The target was a DUF3052 domain-containing protein from Aquimarina, and the sequence used may represent a single domain of it.

Target sequence: MEASKIFKKLLVHKANRLLIYNAPDHYEAICHGISFDRQFTNAEKNVYDFIQIFAQKQEELEAVLPQIIPYATYDGLFWICYPKGTGNIKSNINRSTTWEAFSLINYKPVTQVAIDQTWTAMRGRPVDRVGK

Starting design, a 70-residue minibinder: HPMTEEEKLRRRFRILWIRFLEVAERMEERRRSGGASGSSTARDIAELLELYRKMMKVRARMERRRRRQQ

Predicted starting complex, target first:
Amino acid sequence: MEASKIFKKLLVHKANRLLIYNAPDHYEAICHGISFDRQFTNAEKNVYDFIQIFAQKQEELEAVLPQIIPYATYDGLFWICYPKGTGNIKSNINRSTTWEAFSLINYKPVTQVAIDQTWTAMRGRPVDRVGK
Amino acid sequence: HPMTEEEKLRRRFRILWIRFLEVAERMEERRRSGGASGSSTARDIAELLELYRKMMKVRARMERRRRRQQ
Repeated sequence: MEASKIFKKLLVHKANRLLIYNAPDHYEAICHGISFDRQFTNAEKNVYDFIQIFAQKQEELEAVLPQIIPYATYDGLFWICYPKGTGNIKSNINRSTTWEAFSLINYKPVTQVAIDQTWTAMRGRPVDRVGK
Repeated sequence: HPMTEEEKLRRRFRILWIRFLEVAERMEERRRSGGASGSSTARDIAELLELYRKMMKVRARMERRRRRQQ
């Protein structure tokens, strides 16, 4: 899939301040024309209206989510990216465990898109923004 | 919160960059499918050059702003 289509699916063009955390090298390569932070520790709280987190281990994902959340704007774009079960990366993260990870931060999943043959992105929103 | 001028410039650059990628990817798809012509290629190259020029203007503005803030 072409990079422009991936960015449109993720709504990158609508974002103002981006955090892209732990991206694989191939994904970082297509992002070289995009200004984004790789780390959140030097940022102001409540500043990222676009967050994209890559993870291959559920434990790593669950540890980092509470650390990132204070830097997220309310109801901004929040993507968890995990390896596809049909791909070549062995991971204990799947659709169900990603759903559980969102619940730890009081979010619910709202959509899922394929980034490429290897990675899936799941968007979550705050629970009070979903289903009502 | 309202966007700062620096944030507006970064967003403008990103929109131009995504469009640049889109044109380049369309050119490659036409080339692979055998649908490219000399005139369609020339129009695409002209669009890429114009997008590049716009991106460089935005980058120059961002650089001037950074120097003023020092």

The site comprised target residues in helices (A3, S4, F7, K8, V12, H13, K14, I30), strands (R17, L18) and loops (E2, A15, N16, H32 to S35, N46, V47), which the binder faced mainly with its first helix. All structures and binding outcomes described here came from computation, not from experimental measurement.

## Variant 1: W17R

W17R appeared, in the prediction, to impair binding severely. The binder's W17, in helix 1, had packed against the target's H32, G33 and I34 loop, whereas the arginine variant could not be placed with confidence. This suggested that the loop suited a flat aromatic ring better than a flexible, charged chain. The starting design remained the current lead.

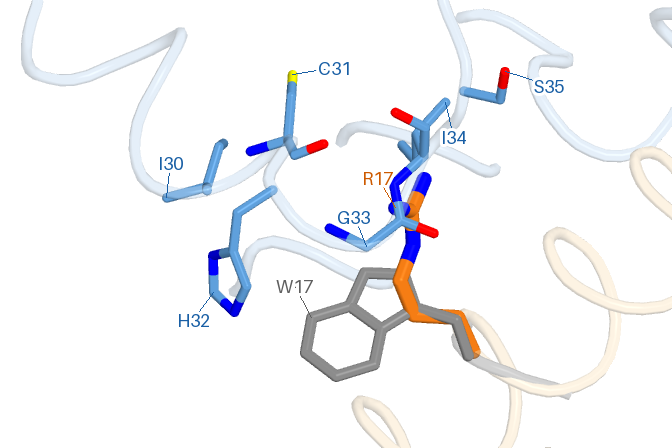
W17R laid onto the earlier design's pose near target H32, G33 and I34, with the old side chain gray, the new one orange and target residues blue. These views use one predicted model apiece and draw its polar contacts as dashes; the text goes by what most predictions agree on, which may be fewer bonds.

## Variant 2: R14E

With R14E, predicted binding suffered greatly. The binder's R14, also in helix 1, had hydrogen-bonded to the backbone of target V12 and A15 and rested against V12 and I34. No reliable complex emerged with glutamate, which is shorter and cannot donate hydrogen bonds to backbone carbonyls, the arginine's likely partners.

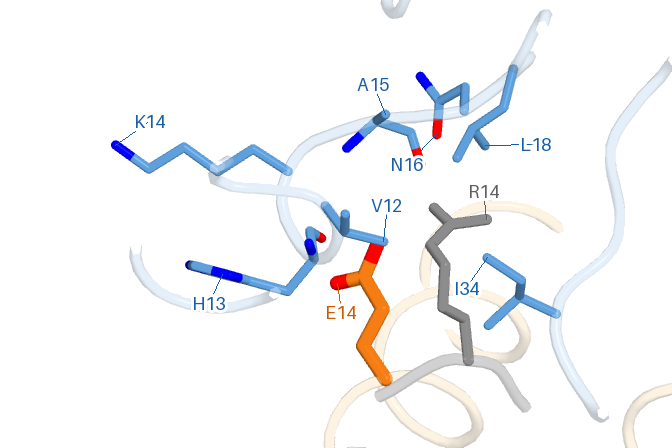
R14E with target V12, A15 and I34.

## Variant 3: L21D

The L21D variant was compared with the current lead, and its computed binding was far worse. L21, further along the binder's first helix, had made a hydrophobic contact with target F7. Aspartate left the binding arrangement uncertain, plausibly because burying a charge against a phenyl ring is costly.

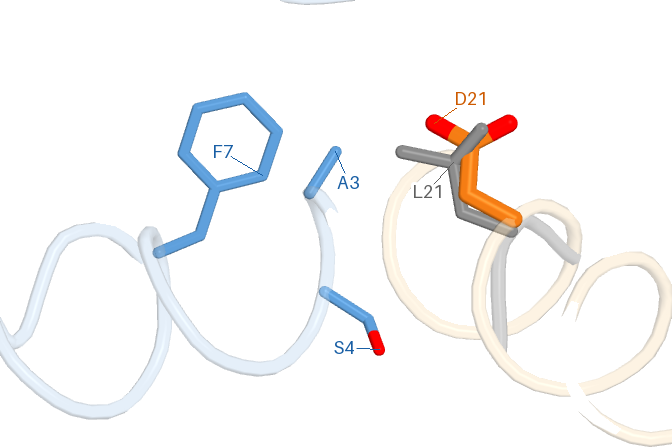
L21D laid onto the earlier design's pose, near target S4 and F7.

## Variant 4: E25Q

The E25Q substitution reduced predicted affinity. The binder's E25 had lain against target E2 and formed hydrogen bonds with the backbone of A3 and S4 and with the S4 side chain. Glutamine is nearly the same size, yet it gave no dependable pose. The negative charge therefore probably mattered, as carboxylates are well suited to the exposed backbone NH groups at the start of a helix.

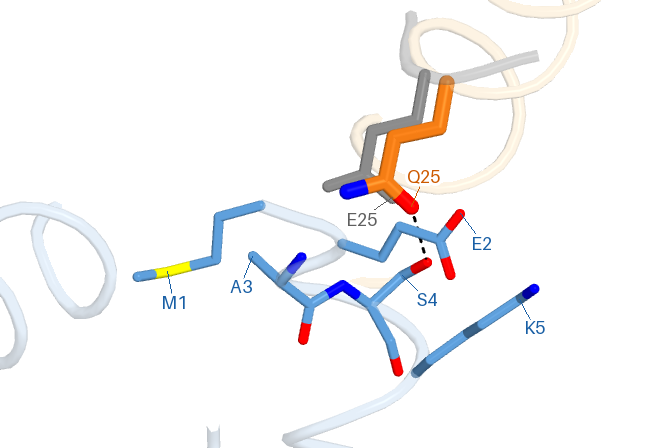
E25Q with target E2, A3 and S4.

## Variant 5: E25R

E25R appeared to weaken modelled binding sharply, and the binder's position on the target was again unresolved. Although target E2 offered an opposite charge nearby, arginine could not take over the glutamate's role as a hydrogen-bond acceptor for target A3 and S4. Both replacements thus pointed to a preference for an acid here.

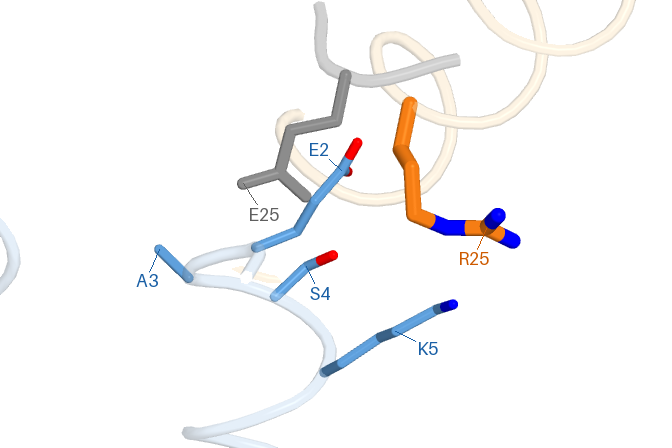
E25R with target E2, A3 and S4.

## Variant 6: R11K

With R11K, predicted binding improved greatly. The binder's R11, in helix 1, had only grazed the target stretch from H13 to N16, whereas lysine formed a hydrogen bond with N16. The shorter chain and compact amino group may have fitted this loop better than a broad guanidinium group. The gain came even though the binder's R14 lost its bond to the target V12 backbone. This variant became the current lead.

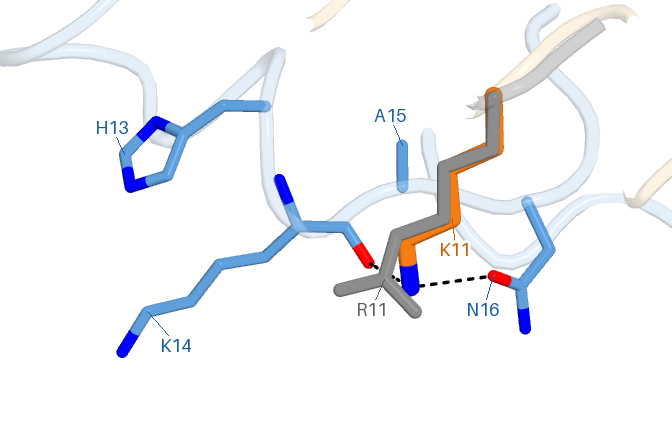
R11K with target H13, K14, A15 and N16.

## Variant 7: L49R

Against the current lead, the computed binding of L49R was far worse, and no credible complex was obtained. L49 lay in the binder's second helix and had no stable contact with the target, so interface contacts did not explain the result. One possibility was that arginine disturbed the packing between the binder's own helices.

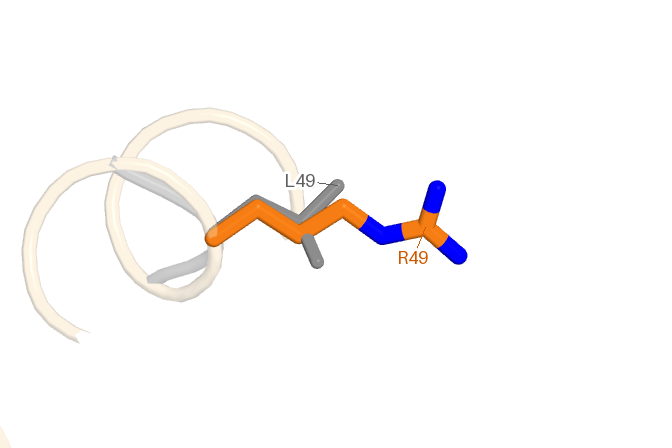
L49R laid onto the earlier design's pose, with no target residue close enough to draw.

## Variant 8: S33T

The S33T substitution was roughly neutral for predicted affinity. Neither serine nor threonine at this helix 1 position engaged the target consistently. The binder's R14 regained its hydrogen bond to the target V12 backbone, evidently with little consequence, and the mutation was not kept.

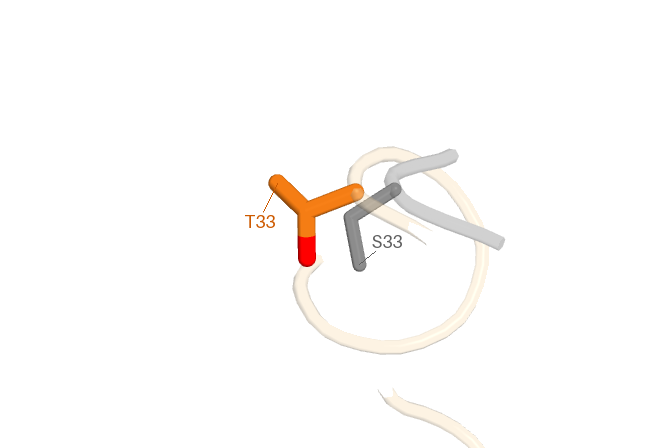
S33T, with no target residue near enough to be shown.

## Variant 9: R14F

R14F appeared to impair predicted binding severely. In the current lead, the binder's R14 packed against target V12 and I34 and bonded to the A15 backbone. Phenylalanine offered a nonpolar surface but no hydrogen-bond donor, and the complex could not be modelled reliably. Hydrophobic bulk alone seemed insufficient here.

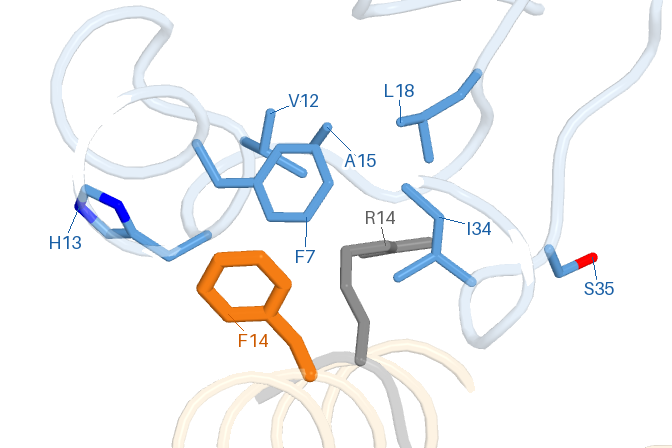
R14F with target V12, A15, L18 and I34.

## Variant 10: R31L

With R31L, predicted binding was essentially unaffected. Position 31, in the binder's first helix, made no persistent target contact as either arginine or leucine. Elsewhere, the binder's W17 lost its packing against target F7, C31 and I34, which suggested that not all of the tryptophan's contacts were needed. The current lead was retained.

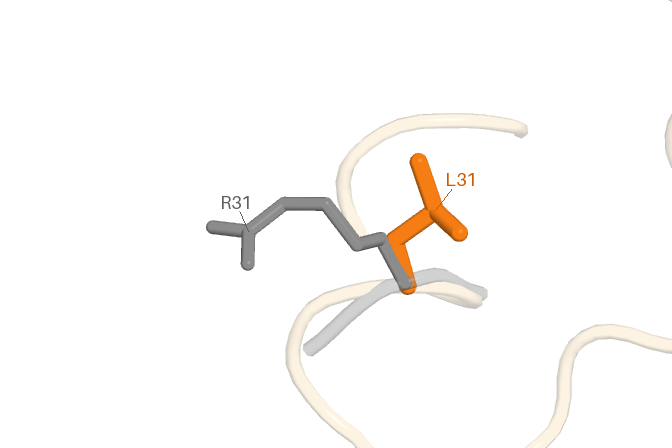
R31L, with no target residue within drawing range.

## Variant 11: R14D

The R14D variant was judged far worse than the current lead in computed binding, and it yielded no trustworthy pose. Aspartate presumably lacked both the reach to cover target V12 and I34 and a donor for the A15 backbone, in agreement with the glutamate result.

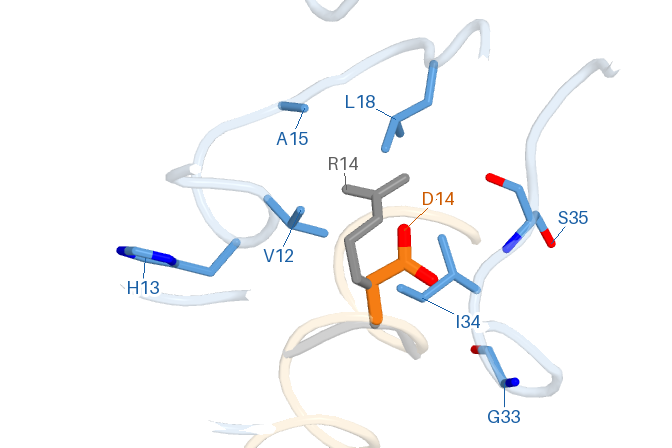
R14D laid onto the earlier design's pose, near target V12, A15 and I34.

## Variant 12: R14N + E22P

The R14N + E22P pair reduced predicted affinity. The binder's N14 kept contact with target I34, but exchanged the arginine's V12 and A15 contacts for packing against S35 and a hydrogen bond to its backbone. At binder position 22, proline rested against target S4, and the glutamate's salt bridge to K8 was gone.

The binder's K11 gained packing against target N16, while its W17 lost target F7 and C31 and its I18 lost F7. Proline may also have distorted helix 1, but the loss could not be assigned to either mutation alone.

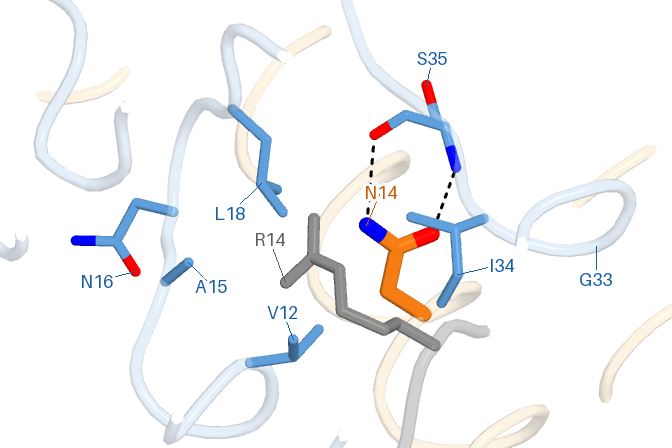
The R14N mutation with target V12, A15, I34 and S35.

## Variant 13: E7K + R14K

E7K + R14K appeared to weaken modelled binding greatly, leaving no well-defined complex. The binder's E7, early in helix 1, had lain at the margin of target R17 and V47, so lysine there may have been repelled by R17. Lysine at binder position 14 kept the charge but lacked the guanidinium group that had probably bonded to the target A15 backbone. The two effects could not be separated.

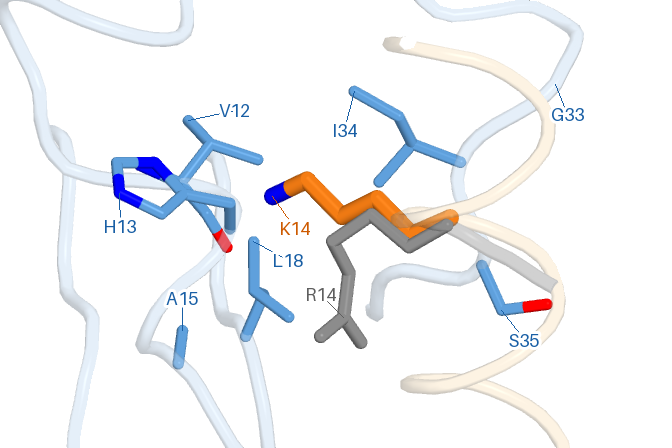
The R14K mutation laid onto the earlier design's pose, near target V12, A15 and I34.

## Variant 14: H1R + W17F

With H1R + W17F, predicted binding improved. Residue 1, in the binder's N-terminal loop, only brushed target V47 before and after. The binder's F17 kept the tryptophan's packing against target H32, G33 and I34, but not against F7 and C31. An unfavorable approach between binder E29 and target E2 also disappeared.

A smaller aromatic ring thus seemed adequate for this loop, although neither mutation could be credited individually. Both were carried forward in the new lead.

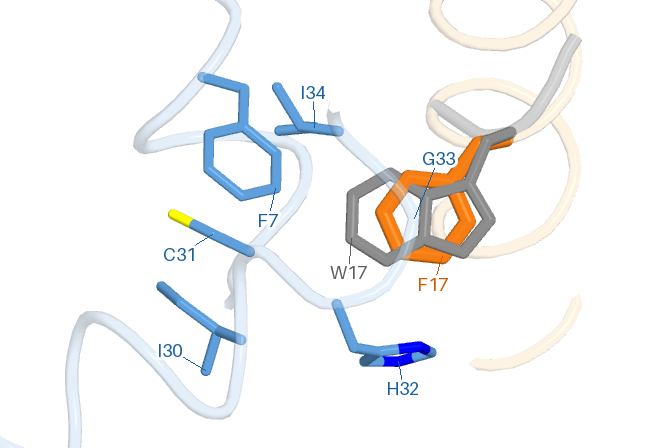
The W17F mutation with target F7, C31, H32, G33 and I34.

## Variant 15: L21Q

The computed binding of L21Q was far worse than that of the current lead. Glutamine lost the leucine's packing against target F7 and only skimmed S4 and H32. The binder's K11 lost its packing and backbone hydrogen bond with target K14, and binder E29 again approached target E2.

New contacts of binder R14 with target L18 and binder I18 with target V12 did not compensate. Together with L21D, this implied that F7 needed a nonpolar partner, since even an uncharged polar residue fared poorly.

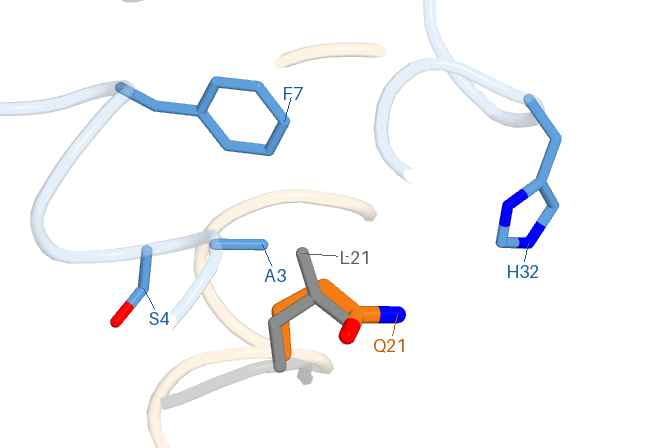
L21Q with target S4, F7 and H32.

## Variant 16: R10E

The R10E substitution enhanced predicted affinity. The binder's R10, in helix 1, had packed against target S35 while lying close to the positive charge of target R17. Glutamate kept the S35 contact and removed that repulsion, a likely source of the gain, as no salt bridge was seen from E10.

In addition, binder K11 now packed against target A15, and binder R14 touched target L18 and recovered its bond to the V12 backbone. This variant became the current lead.

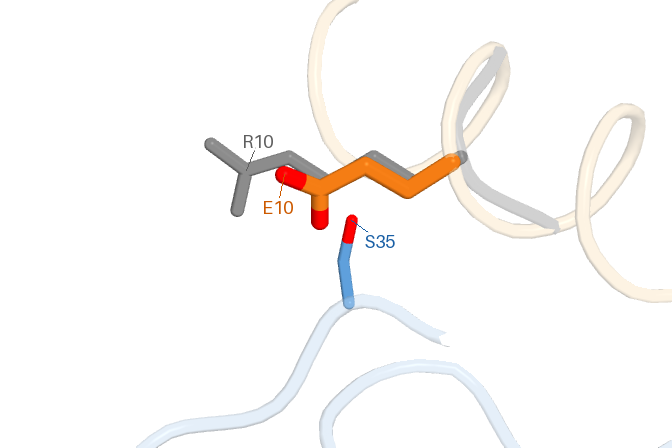
R10E with target S35.

## Variant 17: E22Y

E22Y appeared to impair predicted binding. The binder's E22 had formed a salt bridge with target K8, whereas tyrosine made only a glancing contact with S4. Loss of the charge pair was the probable cause, consistent with the earlier variant containing E22P. The mutation was not kept.

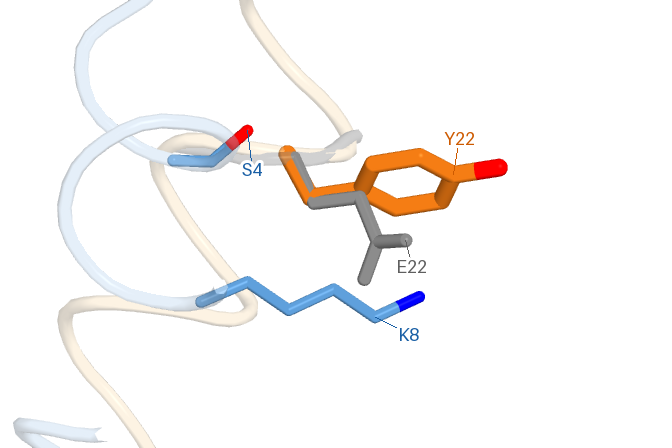
E22Y with target S4 and K8.

## Final design and target preferences

The best design carried H1R + R10E + R11K + W17F. Its predicted binding was far better than that of the starting design, and its interface was modelled with confidence.

Final sequence: RPMTEEEKLEKRFRILFIRFLEVAERMEERRRSGGASGSSTARDIAELLELYRKMMKVRARMERRRRRQQ

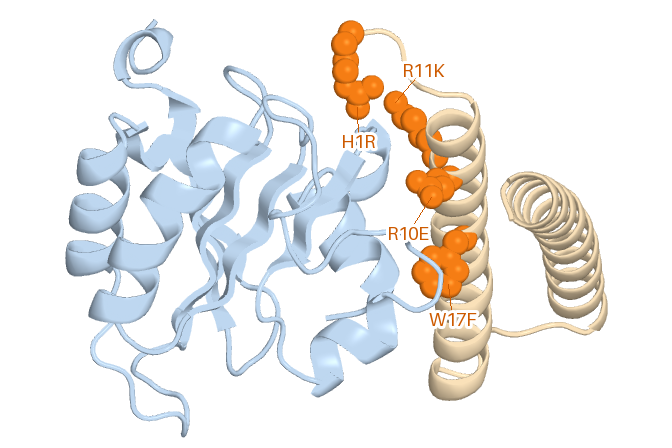
The whole final complex, with the target pale blue, the binder pale orange and the side chains that differ from the start as orange spheres.

The predictions favored an interface carried by binder positions 14, 17, 21 and 25 along one face of helix 1. Position 14 favored arginine, which combined backbone hydrogen bonds to target V12 and A15 with packing against V12, L18 and I34. Position 17 suited an aromatic ring against target H32 to I34, and position 21 a hydrophobic side chain against target F7. Position 25 favored glutamate bonded to target A3 and S4, despite the nearby charge of target E2.

Around this core, the predictions favored lysine at binder position 11 for the target K14 to N16 stretch, glutamate at 22 opposite target K8, and glutamate over arginine at 10, near target S35 and R17. The final model also placed binder I18 against target F7, K8, V12 and H13, and showed salt bridges from binder E7 to target R17 and from binder R32 to target E2, though these were not tested individually.

The changes to avoid, by the same predictions, were replacing the binder's R14, placing arginine at 17 or a polar residue at 21, and removing the acid at 22 or 25. Away from the interface, binder positions 31 and 33 tolerated the mutations tried, but arginine in place of L49 was strongly disfavored.